# Substitutions in a nanobody directed at a DUF3006 domain-containing protein

The starting design was a 125-residue nanobody (VHH), modelled against a DUF3006 domain-containing protein from Oscillospiraceae, possibly a single domain of it. All structures and binding outcomes described here were predicted computationally rather than measured.

Target sequence: MRQLIVDRFDGKYAICEDKEQKYFAIETSELPSGVGEGSVLTITSEGELLLDEAETQARRERIAAKQRRAFRQ

Starting design: QVQLQESGGGLVQPGGSLRLSCAASGFTISKWTLGWFRQAPGKEREFVAASNWRRGTTNYADSVKGRFTISTDNAKNTVYLQMNSLNSGDTAVYYCAAGPSYFVFSSSPDAYDYWGQGTQVTVSS

Computed backbone of the complex, before any changes:
């Protein structure tokens, strides 16, 4: 099972990064509903592309906490 | 259980032809990007050809364009590589691979999750 993070959108493509900092382009029409920048996606052993909502939310909360500290410094 | 099994390799004279087969089990090839890679002794695994049925596209390495043709038979769940006009530079172990069809770029081994065991192709003078 592989995990990707949506880094940004570029036209009709979502540019995604894996844990080894390798980049993959996926057409936005292929994405599950609710995917945005910072979404965590899981590729199942059967090749399905799923939004990991729990990890997406946890990651967003971690980033928001780090940004608040950096902004106040 | 997902498996890919290559066959059809062998010894062939320069200028000759071979057809490689890759039978898939445990998944339906029509939902995947199918690729062929090869590796000569002492060299890195290199891209040969890929077919993305969802986009209707095929891609070939420059070194094989016009000589090799990738094709599929969905009823047999099998992908093929027709290799014509073979030369000594084509000597390698050939690998079949399958990866998610939603990846745009198919020439990187990192885009593929499943790999066969390989079949030897030897082009002798």
């Amino acid at each position: 099972m592989r995990q990707l993070i949506v880094d940004r959108f570029d036209g009709k493509y979502a540019i995604c990064e894996d844990k080894e900092q390798k980049y993959f382009a996926i057409e936005t029409s292929e994405l599950p509903s609710g995917v945005g920048e910072g979404s965590v996606l899981t590729i199942t052993s059967e090749g399905e592309l799923l939004l990991d909502e729990a990890e997406t939310q946890a990651r967003r909360e971690r980033i928001a906490a780090k940004q608040r500290r950096a902004f106040r410094q | 259980q997902v498996q890919l099994q290559e066959s059809g390799g062998g010894l062939v004279q320069p200028g000759g032809s071979l057809r490689l087969s890759c039978a898939a089990s445990g998944f339906t090839i029509s939902k995947w990007t199918l690729g062929w890679f090869r590796q000569a002794p002492g060299k890195e695994r290199e891209f040969v050809a890929a077919s993305n049925w969802r986009r209707g596209t095929t891609n070939y390495a420059d070194s094989v364009k016009g000589r090799f043709t990738i094709s599929t038979d969905n009823a047999k769940n099998t992908v093929y590589l027709q290799m014509n006009s073979l030369n000594s530079g084509d000597t390698a172990v050939y690998y079949c691979a399958a990866g998610p069809s939603y990846f745009v770029f198919s020439s990187s081994p990192d885009a593929y999750d499943y790999w066969g065991q390989g079949t030897q192709v030897t082009v002798s003078s």

Numbering is sequential along each chain and follows no antibody scheme. Target residues are labelled as such; all others belong to the binder.

CDR3 supplied most of the interface. Y102 and F103 lay on a hydrophobic surface formed by target L4, F24, I26, I43 and L49, while V104 made a backbone hydrogen bond with the target strand at A25. Salt bridges joined D110 and D113 to target K22 and R2, and joined R54 and R55 of CDR2 to target E30 and E27. In CDR1, W32 rested on the target loop at E46 and G47. Each mutant was made from, and compared with, the best design so far, termed the incumbent.

(1) After D113N and Y114E in CDR3, the nanobody was predicted to bind more loosely. The salt bridge from D113 to target R2 and the hydrogen bond from Y114 to the backbone of target S45 both disappeared, and neither new residue made a lasting contact. F103 and D110 also lost some packing. Either substitution could have been responsible.

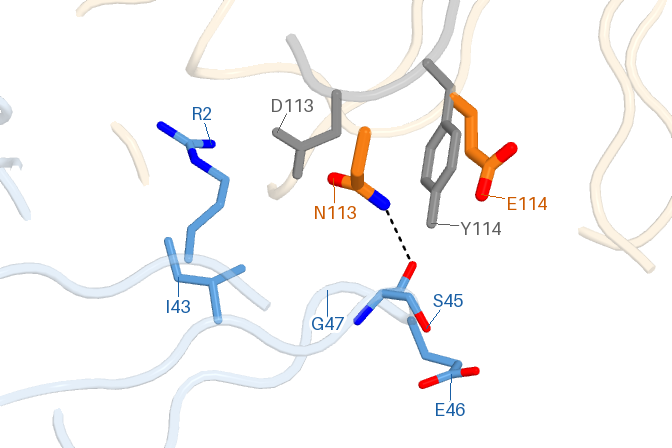
D113N and Y114E near target R2, I43 and S45, with old side chains in gray, new ones in orange and target residues in blue. The close-ups each come from a single predicted structure, whose polar contacts are dashed; the discussion ignores those that don't recur across predictions.

(2) Following Y102S and F103Q in CDR3, predicted binding was greatly reduced. The two rings had shared target I26 and I43, and Y102 had hydrogen-bonded to the backbone of target G47. The mutant could not be placed reliably, plausibly because smaller, polar side chains could not cover this hydrophobic surface.

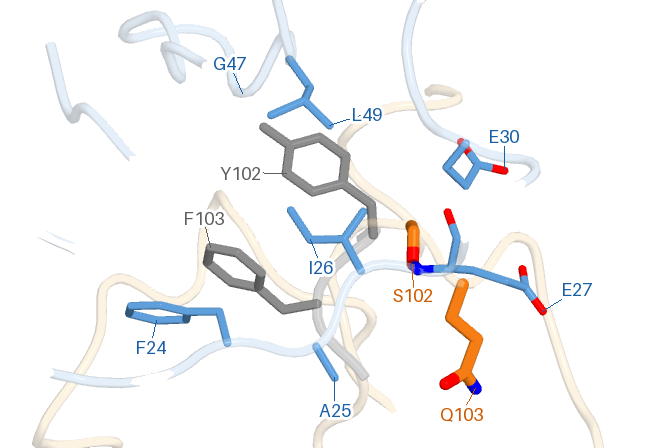
Y102S and F103Q with target F24, I26, E30, G47 and L49.

(3) D113V was a computed loss for binding. Valine only grazed target R2, where aspartate had formed a salt bridge, and F103 also lost its packing against that arginine. This single substitution suggested that the negative charge at position 113 mattered.

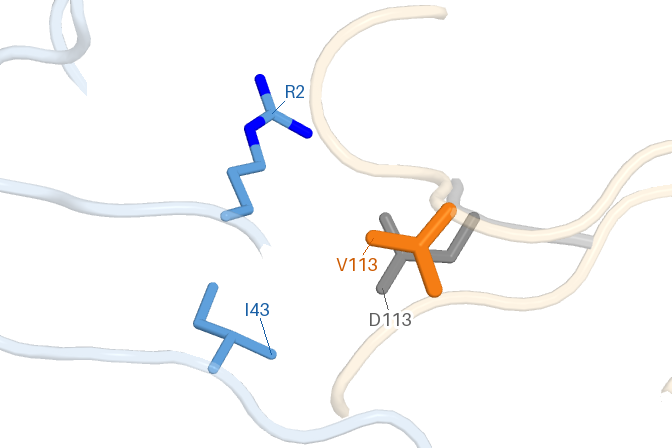
D113V with target R2 and I43.

(4) The mutant carrying V104E and Y114F in CDR3 showed poorer predicted binding. E104 kept the contacts of valine and added a hydrogen bond to target Y13, but brought its charge close to target E27. F114, lacking a hydroxyl, lost the hydrogen bond to target S45. Repulsion, the missing bond or both may have outweighed the new contact.

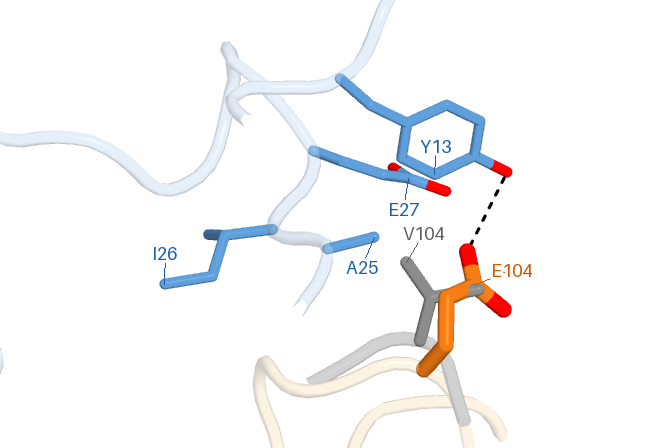
V104E with target Y13, A25 and E27.

(5) R54S in CDR2 and F103S in CDR3, applied together, yielded a much looser binder in the prediction. R54 had paired with target E30, and F103 had lain against target R2, L4, F24, I26 and I43. Serine offered neither charge nor bulk, which probably explained why no dependable binding mode emerged.

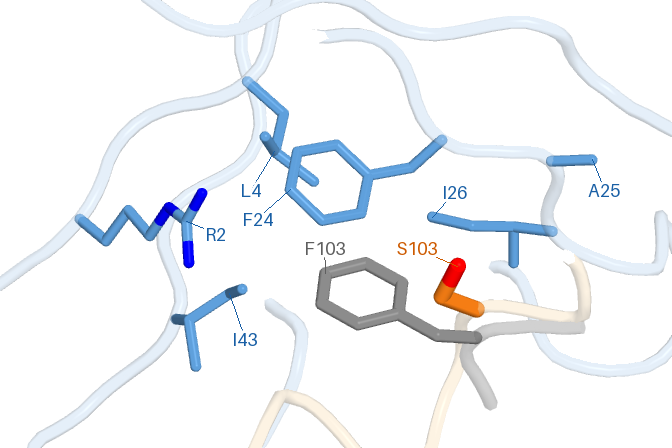
F103S with target L4, F24, I26 and I43.

(6) P100A with V104M, both in CDR3, was predicted to be unfavorable for binding. P100 had only brushed target I43, whereas V104 had rested on target Y13 and A25. The mutant's placement was uncertain, so its contacts offered no explanation. Losing a rigid proline and a β-branched valine may have loosened the loop.

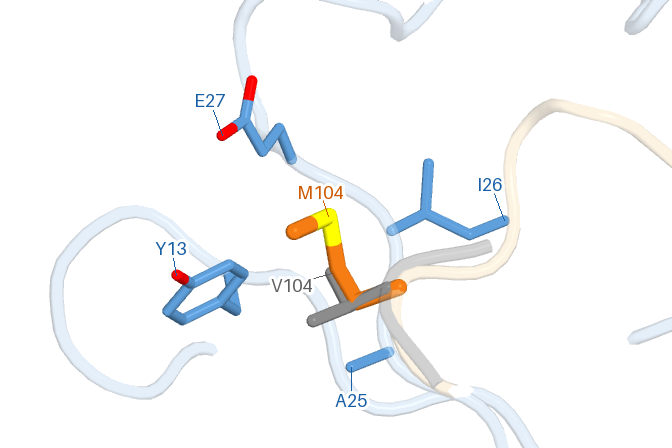
V104M with target Y13, A25 and I26.

(7) After L34M in CDR1 and W53Q in CDR2, the nanobody was expected to bind more tightly. Neither position touched the target consistently, before or after. Nearby, R55 gained a salt bridge to target E30, while R54 kept its bridge to that residue but lost its packing there. Any effect was presumably indirect, perhaps a shift of CDR2. Both substitutions were carried forward.

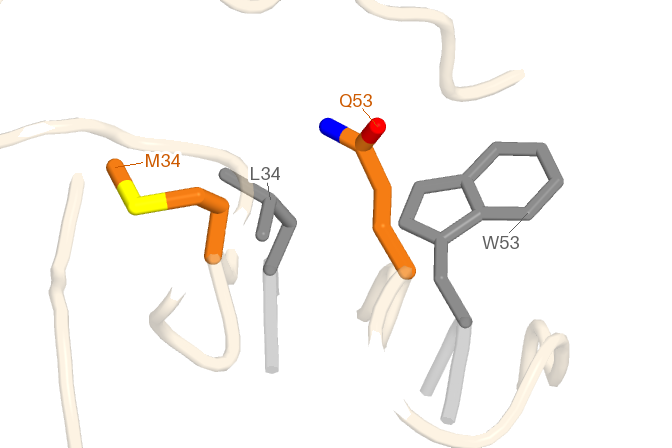
L34M and W53Q, with no target residue close enough to be drawn.

(8) Following R54E and F103K, modelled binding was sharply reduced, and the complex had no reliable arrangement. An acid replaced the arginine paired with target E30, and a positive charge replaced the ring on the hydrophobic surface beside target R2. Both changes were plausibly repulsive, but their effects could not be separated.

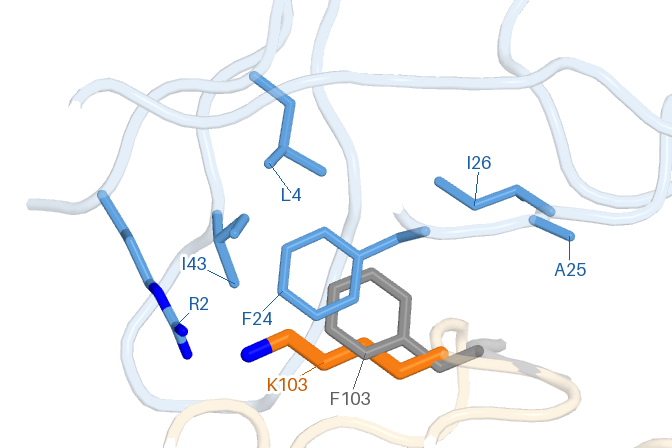
F103K with target R2, L4, F24 and I26.

(9) Y102F with A111F, both in CDR3, was a predicted gain for binding. F102 retained the packing against target I26, E30, I43 and L49 but gave up the hydrogen bond to target G47. F111 settled against target F24, which alanine had scarcely reached, and so probably extended the hydrophobic interface. R55 gained packing on target E27, while D113 lost packing on target R2. This mutant became the incumbent.

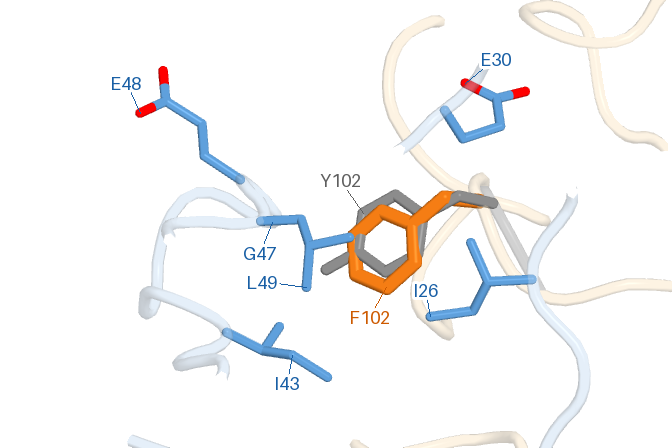
Y102F with target I26, E30, I43, G47 and L49.

(10) The mutant carrying F103W and F111L showed essentially unchanged predicted binding. W103 kept the contacts of phenylalanine except that with target R2, and L111 still lay against target F24. V104 gained packing on target I26 as P100 lost it on target I43. These large hydrophobic replacements seemed tolerated as a pair, but were not retained.

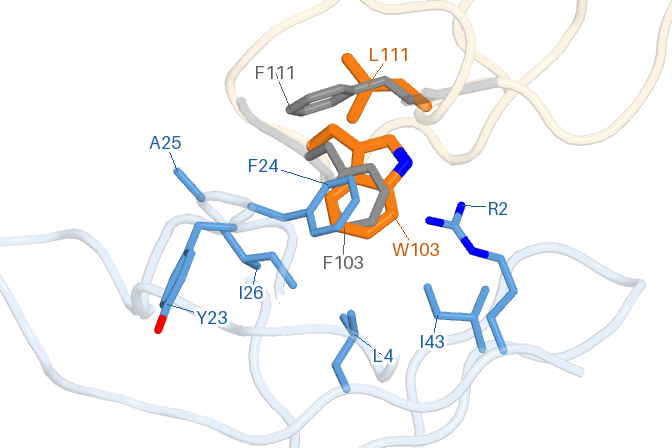
F103W and F111L with target R2, L4, F24, I26 and I43.

(11) F102Y, applied to the incumbent, yielded a binder predicted to be tighter. The restored tyrosine did not recover its hydrogen bond to target G47. It contacted target E48 in place of target I43, and K31 of CDR1 gained a salt bridge to that glutamate, which may have contributed. This new incumbent differed from mutant 7 only by A111F, indicating that F111 was beneficial by itself.

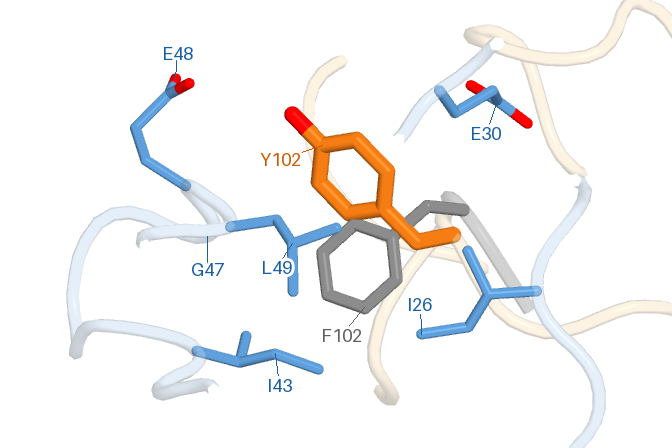
F102Y with target I26, E30, I43, E48 and L49.

(12) P100Y with D113Y was computed to be strongly unfavorable for binding. Y100 reached target R2 and G47 as well as target I43, but Y113 hardly met target R2, and that salt bridge was lost. Y102 returned to its starting contacts, and K31 parted from target E48. The added packing apparently did not compensate for the lost charge pairs or the loss of proline's rigidity.

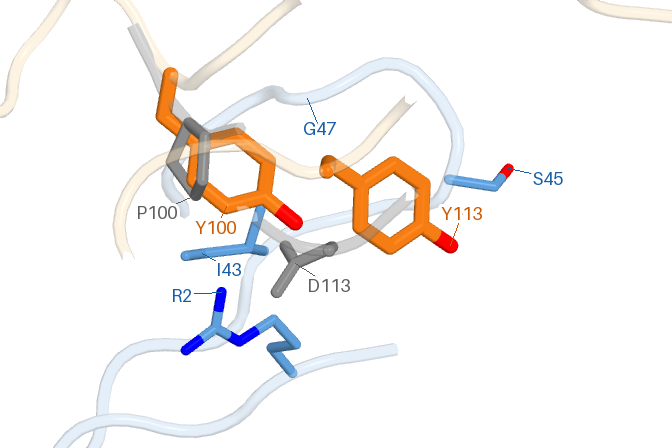
P100Y and D113Y with target R2, I43 and G47.

(13) After F27R in CDR1 and Y112N in CDR3, the nanobody was predicted to bind far more loosely. Direct contacts explained little, since F27 had no stable ones, Y112 only skimmed target R2, and neither replacement engaged the target. K31 and W32, however, lost contacts with target E48 and E46, respectively. One or both aromatic residues may have supported the binding loops.

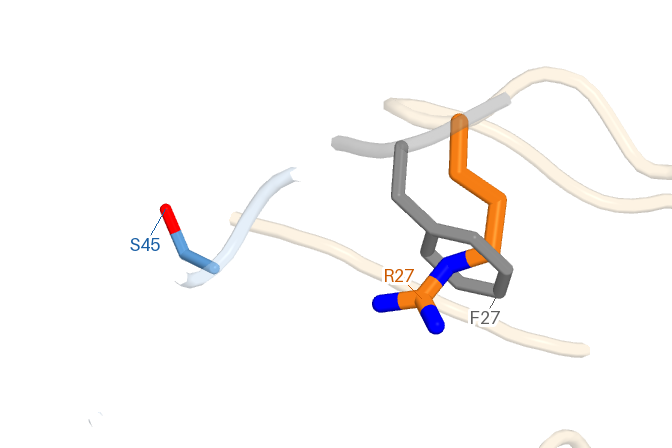
F27R with target S45.

(14) Following R55I in CDR2 and D113F in CDR3, computed binding was greatly reduced. I55 lost the salt bridges that arginine had made to target E27 and E30. F113 lay against target R2 and I43 but offered no complementary charge. The bridge from K31 to target E48 and the backbone hydrogen bond between D110 and target R2 also vanished. Hydrophobic contact appeared a poor exchange for these polar interactions.

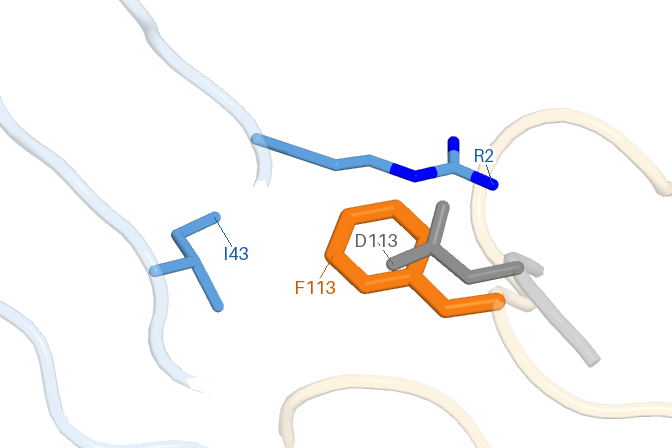
D113F with target R2 and I43.

(15) S107D in CDR3 was about neutral for predicted binding. Neither serine nor aspartate engaged the target persistently. Elsewhere, V104 and F105 gained packing on target I26 and A25, perhaps offsetting the loss of the bridge from K31 to target E48. The incumbent was kept.

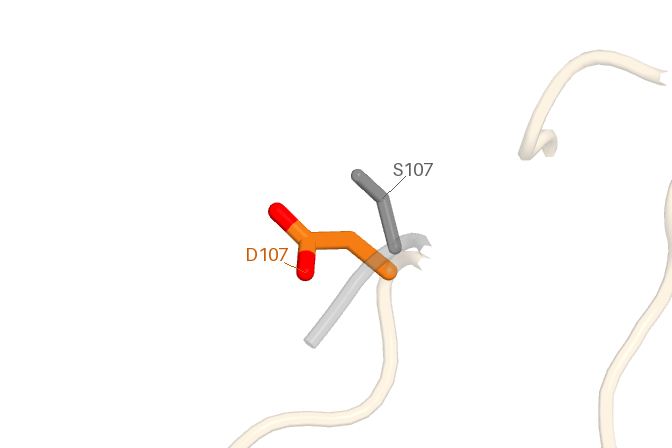
S107D, with no target residue near enough to be shown.

(16) The mutant carrying F103L and F111W showed much poorer predicted binding. L103 still met target F24, I26 and I43 but no longer reached target R2 or L4, and Y102 lost its packing on target I26. W111 stayed against target F24 and added a backbone hydrogen bond to target R2. Leucine may have underfilled its site, or tryptophan may have displaced the loop.

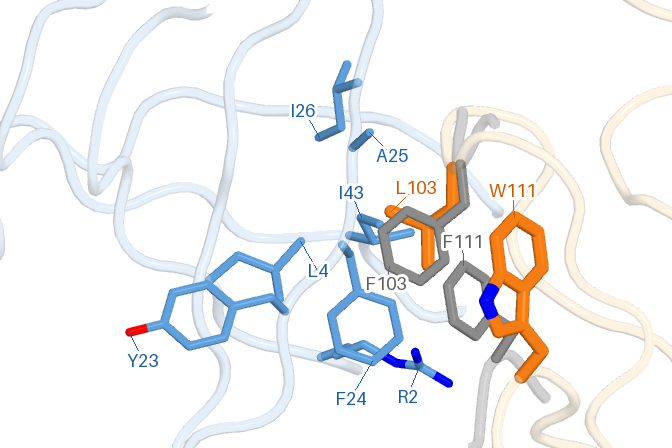
F103L and F111W with target R2, L4, F24, I26 and I43.

The best design overall was mutant 11, which differed from the start by L34M, W53Q and A111F. It was predicted to bind far better than the starting design, and its interface was modelled with confidence.

Final design: QVQLQESGGGLVQPGGSLRLSCAASGFTISKWTMGWFRQAPGKEREFVAASNQRRGTTNYADSVKGRFTISTDNAKNTVYLQMNSLNSGDTAVYYCAAGPSYFVFSSSPDFYDYWGQGTQVTVSS

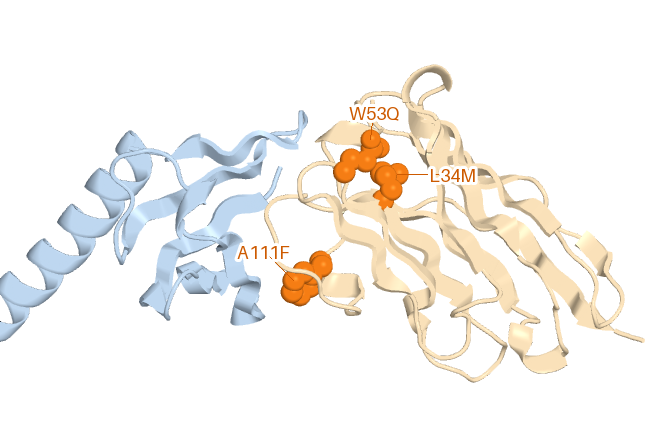
The final complex, with the target in pale blue, the binder in pale orange and the side chains that differ from the start as orange spheres.

The predictions favored an aromatic core in CDR3: tyrosine at 102, phenylalanine at 103 and a large hydrophobic residue at 111, covering target L4, F24, I26, I43 and L49. Tryptophan at 103 was tolerated alongside leucine at 111, and valine at 104 suited the strand at target A25. Around this core they favored complementary charges, with R54 and R55 facing target E30 and E27, and D110 and D113 facing target K22 and R2. The bridge from K31 to target E48 appeared more dispensable.

The predictions disfavored polar or smaller residues in the aromatic core, an acid near target E27 or E30, and replacement of the possible loop supports F27, P100 and Y112, although this evidence came from paired substitutions. Every mutant that removed the acid at 113, including one that changed nothing else, was predicted to bind less well.